The target was a DUF6922 domain-containing protein from Bacteroidota, possibly a single domain of it, with the sequence: MNTPKPHITDLSSHIFWDTDINSLDFESDAKLITHRVLEYGVLSDWQLIKKFYGLPKIKEIAVSLRTLDDVTLAFLCTIFHLQKTDFRCYRLRQSTGNSWTY

The starting design was an 82-residue minibinder: QNRKFLSRKERKRERRYRYKARILMAVSNKFPGDFELLRRVDELLKRDDWDSLKALVKGYGSPELLRAVEEVEYNIKKLEAQ

Structure prediction before any mutation:
């Protein structure tokens, strides 16, 4: 069985509102693509990056991201069995004062 | 003038959609291959039936997923109160 390599246009176009989607490379832009899918993507986008990148790579990227919405952070803690303190974005909020706010 | 109102309404709709999508993503990851569960969750989200959704999720024994659903419910209700 051969799972086709995804094309960038298989992802929802709405998550790349500020970027020429044709300038993106699925492998070299993995951090940007993962960030957009986690924050703005739909289920099919998630399934695609999960299949192509794998959960370990997504986890590595996710914990390194500088900003994540509180709802997205809760979702990531759920799927990866992590605490908020495992995430760079959460620790950055702590270092800038009362970052427990939304 | 009306452009600002429409832009705010459009942002609220996009945010609701985005928040609900995260629940679907979490369910799909936590229970891979359980397409019936995913369908039921999607239907309950579309109807804003938070009580049934929480009961369904609670039956699957994931306190993290229940907490995520409660976070989304809170944020959507807060958004709709604006």
């Amino acid at each position: 069985m051969n799972t086709p390599k995804p094309h960038i246009t298989d992802l929802s176009s709405h998550i790349f509102w500020d970027t020429d989607i044709n300038s993106l490379d699925f492998e070299s832009d993995a951090k940007l693509i993962t960030h957009r899918v986690l924050e703005y993507g739909v289920l099919s986008d998630w399934q695609l990056i999960k299949k192509f990148y794998g959960l370990p790579k997504i986890k590595e990227i996710a914990v390194s991201l500088r900003t994540l919405d509180d709802v997205t952070l809760a979702f990531l803690c759920t799927i990866f069995h992590l605490q908020k303190t495992d995430f760079r974005c959460y620790r950055l909020r702590q270092s800038t004062g009362n970052s427990w706010t939304y | 003038q009306n452009r600002k109102f429409l832009s705010r309404k459009e942002r609220k709709r996009e945010r609701r959609y985005r928040y609900k999508a995260r629940i679907l993503m979490a369910v799909s990851n936590k229970f891979p291959g359980d397409f019936e569960l995913l369908r039921r969750v999607d239907e309950l989200l579309k109807r804003d039936d938070w009580d049934s959704l929480k009961a369904l999720v609670k039956g699957y024994g994931s306190p993290e997923l229940l907490r995520a659903v409660e976070e989304v419910e809170y944020n959507i209700k807060k958004l709709e109160a604006q």

The site was largely helical. It combined a hydrophobic surface, formed by the target's Val42, Leu43, Trp46, Val71 and Phe75, with acidic residues at its border, among them Glu39 and Asp69. The binder met it with helices 1 and 4. Each mutant was made from the best design so far, called the baseline, and compared with it. All structures and effects on binding were computed, and none was measured.

The mutant combining R22E and Y74I scored far below the baseline. In helix 1, Arg22 had hydrogen-bonded to the target's Glu39 backbone and Thr72 while lying against Val71 and Phe75, whereas Tyr74 in helix 4 had no consistent partner. The mutant could not be placed reliably on the target. Glutamate cannot donate those hydrogen bonds and may have been repelled by Glu39, although the two changes were not separated.

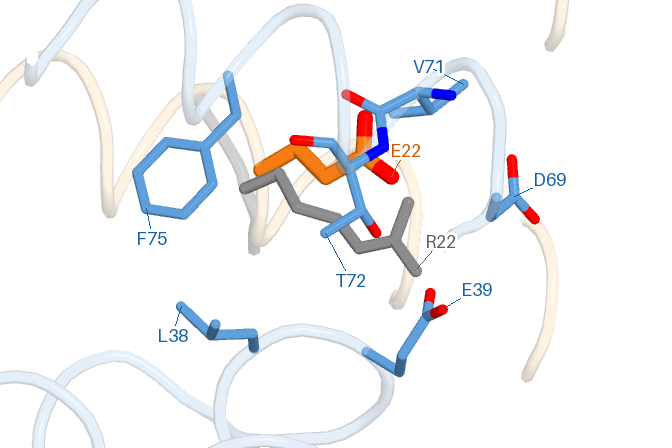
R22E is shown near the target's Glu39, Thr72 and Phe75, with the mutant laid onto the earlier pose, the old side chain gray, the new one orange and target residues blue. Dashes in these pictures mark polar contacts in a single prediction; the text counts only contacts that most of the models share.

R18L with E71Q left predicted affinity essentially unchanged. Leucine at position 18 of helix 1 rested on the target's Tyr40, as arginine had. In helix 4, glutamine removed a negative charge close to the target's Asp70 and touched Asp70, Val71 and Ala74. Easing that repulsion brought no net benefit in this pairing.

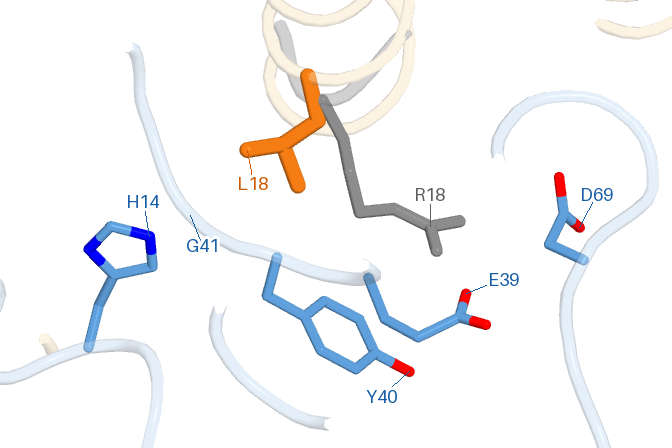
R18L is shown beside the target's Glu39 and Tyr40.

M25E was predicted to destabilize the complex severely. Met25, in helix 1, had nestled against the target's Leu43, Trp46 and Phe75, and with glutamate there no dependable binding mode emerged. The likely cause was the cost of burying a charge among hydrophobic side chains.

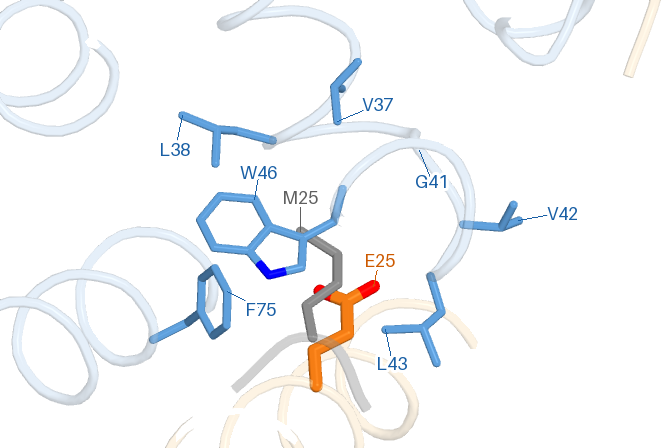
M25E is shown among the target's Leu43, Trp46 and Phe75.

Together, R22A and V72N were predicted to impair binding greatly. Alanine was too short to reproduce either the hydrogen bonds or the packing of Arg22, and the position of the binder became uncertain. Val72 in helix 4 had only grazed the target's Val71, which made the loss of arginine the more plausible cause, though not an isolated one.

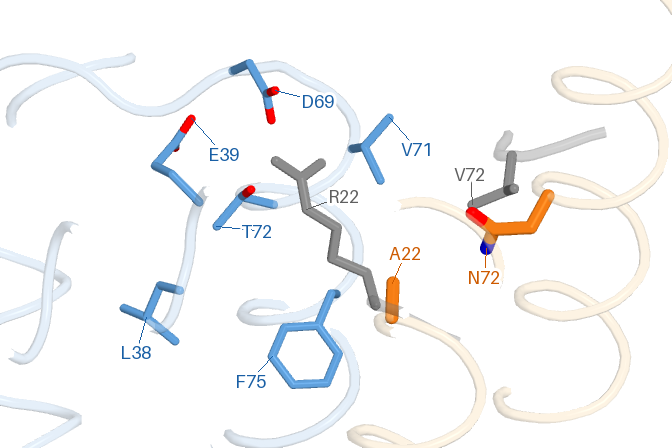
R22A and V72N are shown with the target's Glu39, Val71, Thr72 and Phe75.

With L38I and L65I, predicted affinity was higher, and this mutant became the baseline. Both positions were peripheral. The binder's residue 38, in helix 2, brushed the target's Leu43 before and after, while residue 65, in helix 4, lost its faint contact with Thr78. The binder's Met25 gained contacts with the target's Gly41 and Val42, so the branched isoleucines may have acted indirectly, by adjusting how the helices sat.

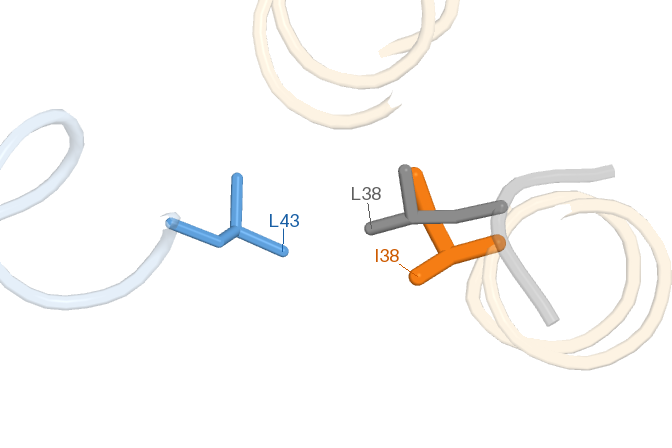
L38I is shown near the target's Leu43.

The pair R18N and N75E scored below the new baseline. Asparagine at 18 still touched the target's Tyr40 but lacked the hydrogen bond that Arg18 now made to the Glu39 backbone. Glutamate at 75, in helix 4, stayed against the target's Val71, placing a charge beside a nonpolar group. Met25 also lost its two new contacts, and either change could have been responsible.

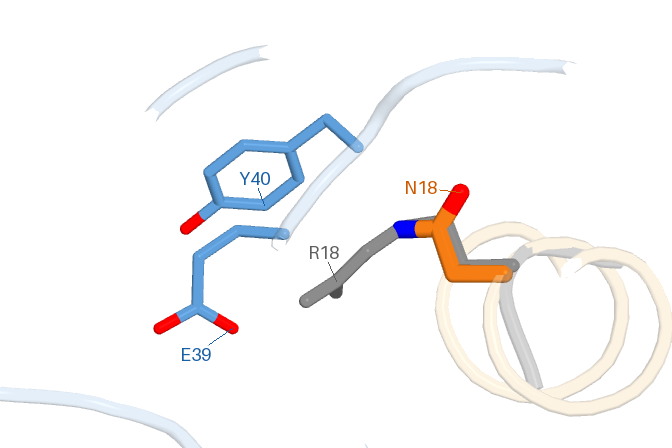
R18N is shown with the target's Glu39 and Tyr40.

Predicted affinity was much lower with Y19K and N75I. Both new side chains kept contact with the target's Val71, and Lys19, in helix 1, even formed a salt bridge with Asp69. The contacts therefore did not account for the decline, although a flexible lysine may have covered Val71 less well than the tyrosine ring.

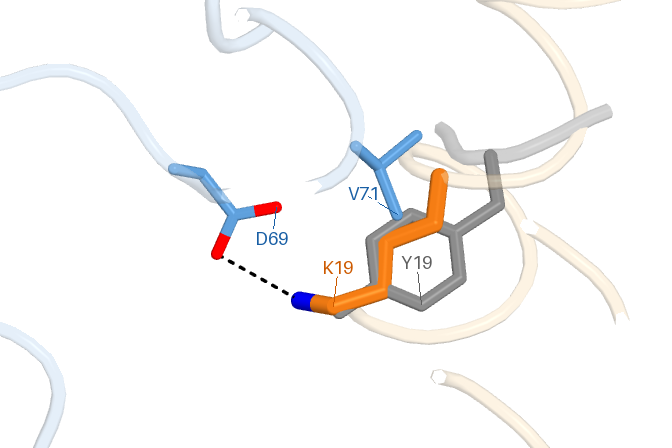
Y19K is shown beside the target's Asp69 and Val71.

N75T alone was predicted to impair binding. Threonine lay against the target's Val71 just as asparagine had, leaving no altered contact to explain the result. Its branched side chain may have fitted this helical position less comfortably.

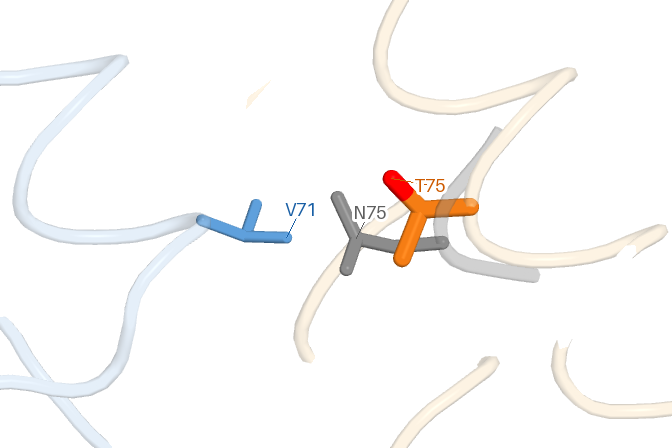
N75T is shown against the target's Val71.

The single change Y19Q scored far below the baseline. Glutamine still reached the target's Val71, and the binder's Arg18 gained a salt bridge with Asp69 and a hydrogen bond to Thr72, but the binder's Asn75 lost contact with Val71. As with lysine, new polar interactions apparently could not replace a broad aromatic face at position 19.

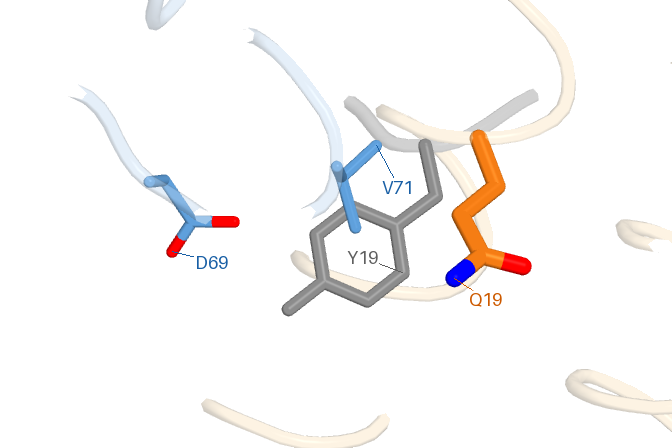
Y19Q is shown with the target's Asp69 and Val71.

R22L was predicted to destabilize the complex. Leucine preserved the packing on the target's Val71 and Phe75 but gave up the hydrogen bonds that arginine made in this baseline to the backbone of Leu38, Glu39 and Gly41. New contacts from the binder's Arg3 and Arg18 did not compensate. The decline was smaller than in the mutants carrying glutamate or alanine here, suggesting that nonpolar bulk supplied part of what arginine offered.

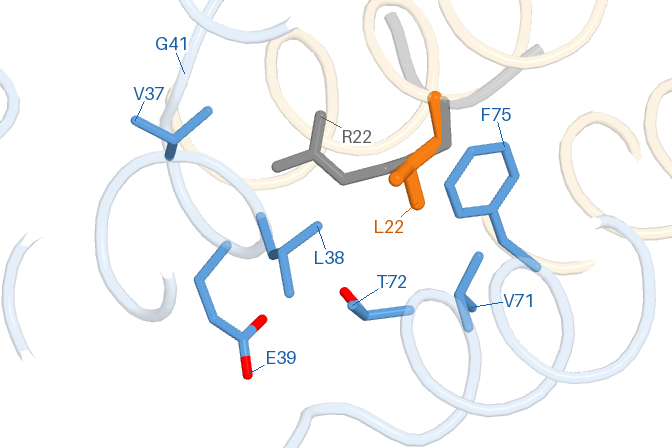
R22L is shown with the target's Leu38, Glu39, Gly41, Val71 and Phe75.

The combination of R18K and S28D scored level with the baseline. Lys18 kept the backbone hydrogen bond to the target's Glu39 and formed salt bridges with Glu39 and Asp69. Asp28, in helix 1, retained serine's hydrogen bond to the target's Gln47 and paired with Lys50. Meanwhile the binder's Arg22 and Asn75 both lost contact with Val71, which may have offset the added charge pairs. Neither change was kept.

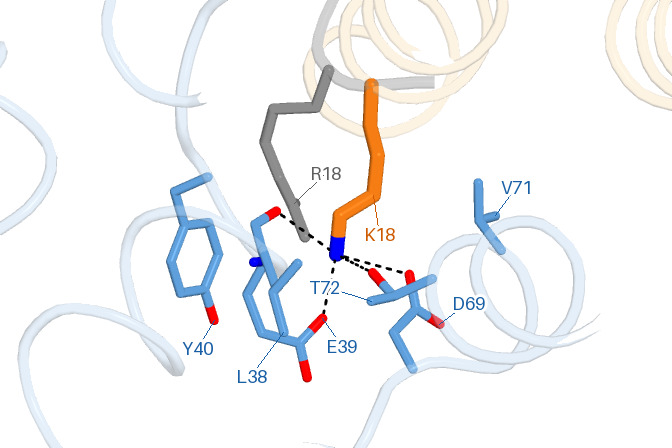
R18K is shown among the target's Glu39, Asp69 and Thr72.

A21N was predicted to improve binding and was carried forward. Ala21 in helix 1 had scarcely reached the target's Gly41, whereas asparagine settled against Val42. The longer side chain probably filled a small gap beside this target loop.

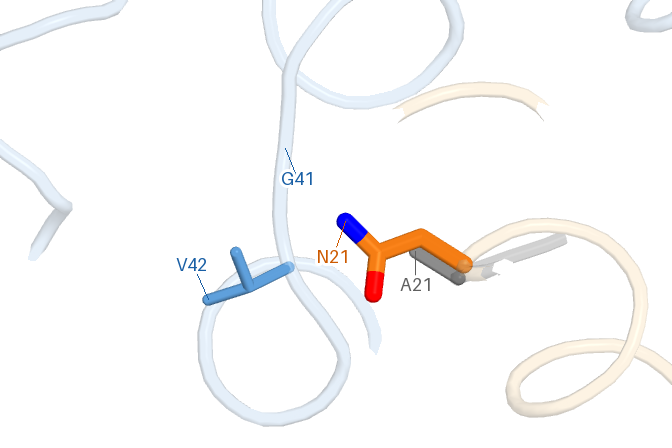
A21N is shown next to the target's Gly41 and Val42.

For R3P with Y19L, predicted affinity was far lower. Proline in the binder's N-terminal loop kept arginine's contacts with the target's Trp17 and Tyr40, and Leu19 still touched Val71, but Asn21 no longer met Val42. Proline's share could not be separated, yet the result agreed with the other replacements of Tyr19 and hinted that hydrophobicity alone was insufficient there.

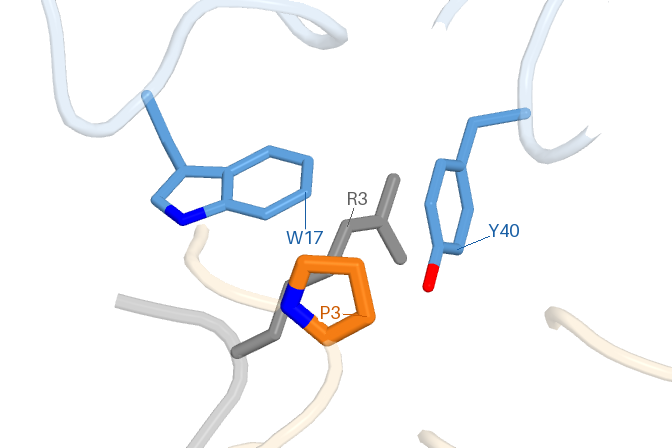
R3P is shown with the target's Trp17 and Tyr40, the old binder laid onto the new pose.

Combining R15M and R22E was predicted to destabilize the complex drastically. Arg15 in helix 1 had formed a salt bridge with the target's Asp69, and Arg22 another with Glu39, in addition to its hydrogen bonds. The mutant had no well-defined placement, probably because two positive charges facing an acidic border were removed and a negative one was introduced.

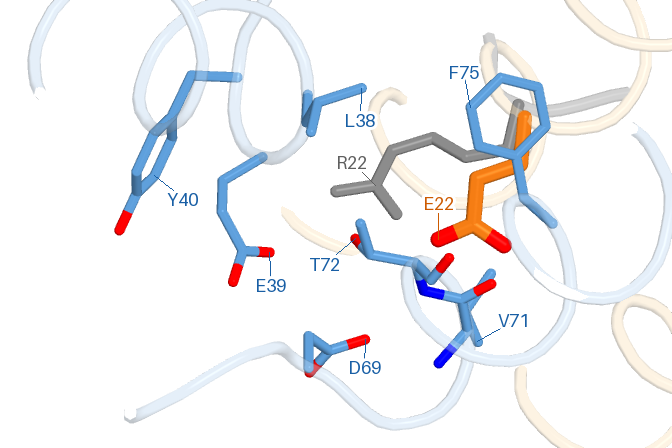
R22E is shown near the target's Glu39, Asp69 and Thr72, with the mutant laid onto the earlier pose.

M25F with A68F was predicted to stabilize the complex strongly, and became the baseline. Phe25 kept methionine's contacts with the target's Gly41, Val42, Trp46 and Phe75 and added Leu43. In helix 4, Ala68 had only skimmed the target's Thr78, whereas Phe68 spread across Val71, Ala74, Phe75 and Thr78. The binder's Gln1 also reached the target's His14. The two rings plausibly covered the hydrophobic surface more completely, but their individual contributions were not resolved.

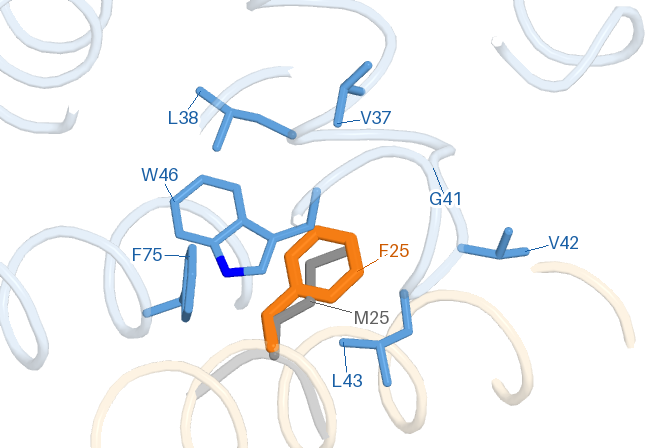
M25F is shown among the target's Val42, Leu43, Trp46 and Phe75.

R22H with F25Y made no appreciable difference to predicted affinity and was not adopted. His22 still packed against the target's Val71, Thr72 and Phe75 and hydrogen-bonded to Thr72 and the Leu38 backbone, though no longer to Glu39 or Gly41. Tyr25 retained the packing of phenylalanine and added hydrogen bonds to the backbone of the target's Val37 and Gly41. Gains at one position may have balanced losses at the other.

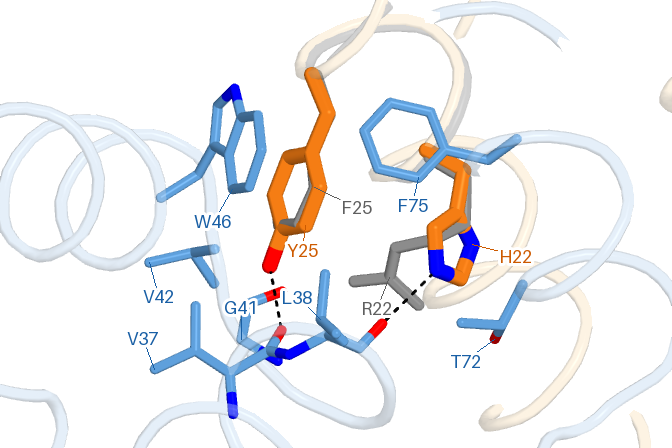
F25Y and R22H are shown with the target's Val37, Leu38, Gly41, Trp46 and Phe75.

The best design carried A21N, M25F, L38I, L65I and A68F. It scored far above the starting design, and its interface was predicted with confidence. Its sequence was: QNRKFLSRKERKRERRYRYKNRILFAVSNKFPGDFELIRRVDELLKRDDWDSLKALVKGYGSPEILRFVEEVEYNIKKLEAQ

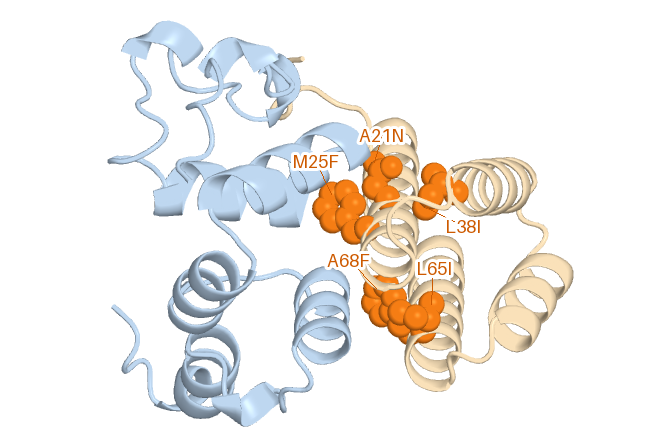
The final complex is shown with the target pale blue, the binder pale orange and the side chains that differ from the start as orange spheres.

Overall, the predictions favored large nonpolar side chains over the target's Leu43, Trp46, Val71 and Phe75, supplied best by phenylalanines introduced together at binder positions 25 and 68. Position 22 called for a side chain that could both pack on Phe75 and donate hydrogen bonds to the backbone around the target's Leu38 and Glu39. Arginine did so, and histidine was tolerated alongside Tyr25. The predictions also favored tyrosine at binder position 19 and asparagine at 75, both against the target's Val71, and asparagine over alanine at 21. Binder position 18 was more permissive, accepting leucine or lysine in paired changes.

The changes to avoid, by these predictions, were an acidic residue at binder position 22 or 25, a small or purely nonpolar one at 22, and the loss of the ring at 19. Additional salt bridges at the border did not by themselves signal higher predicted affinity.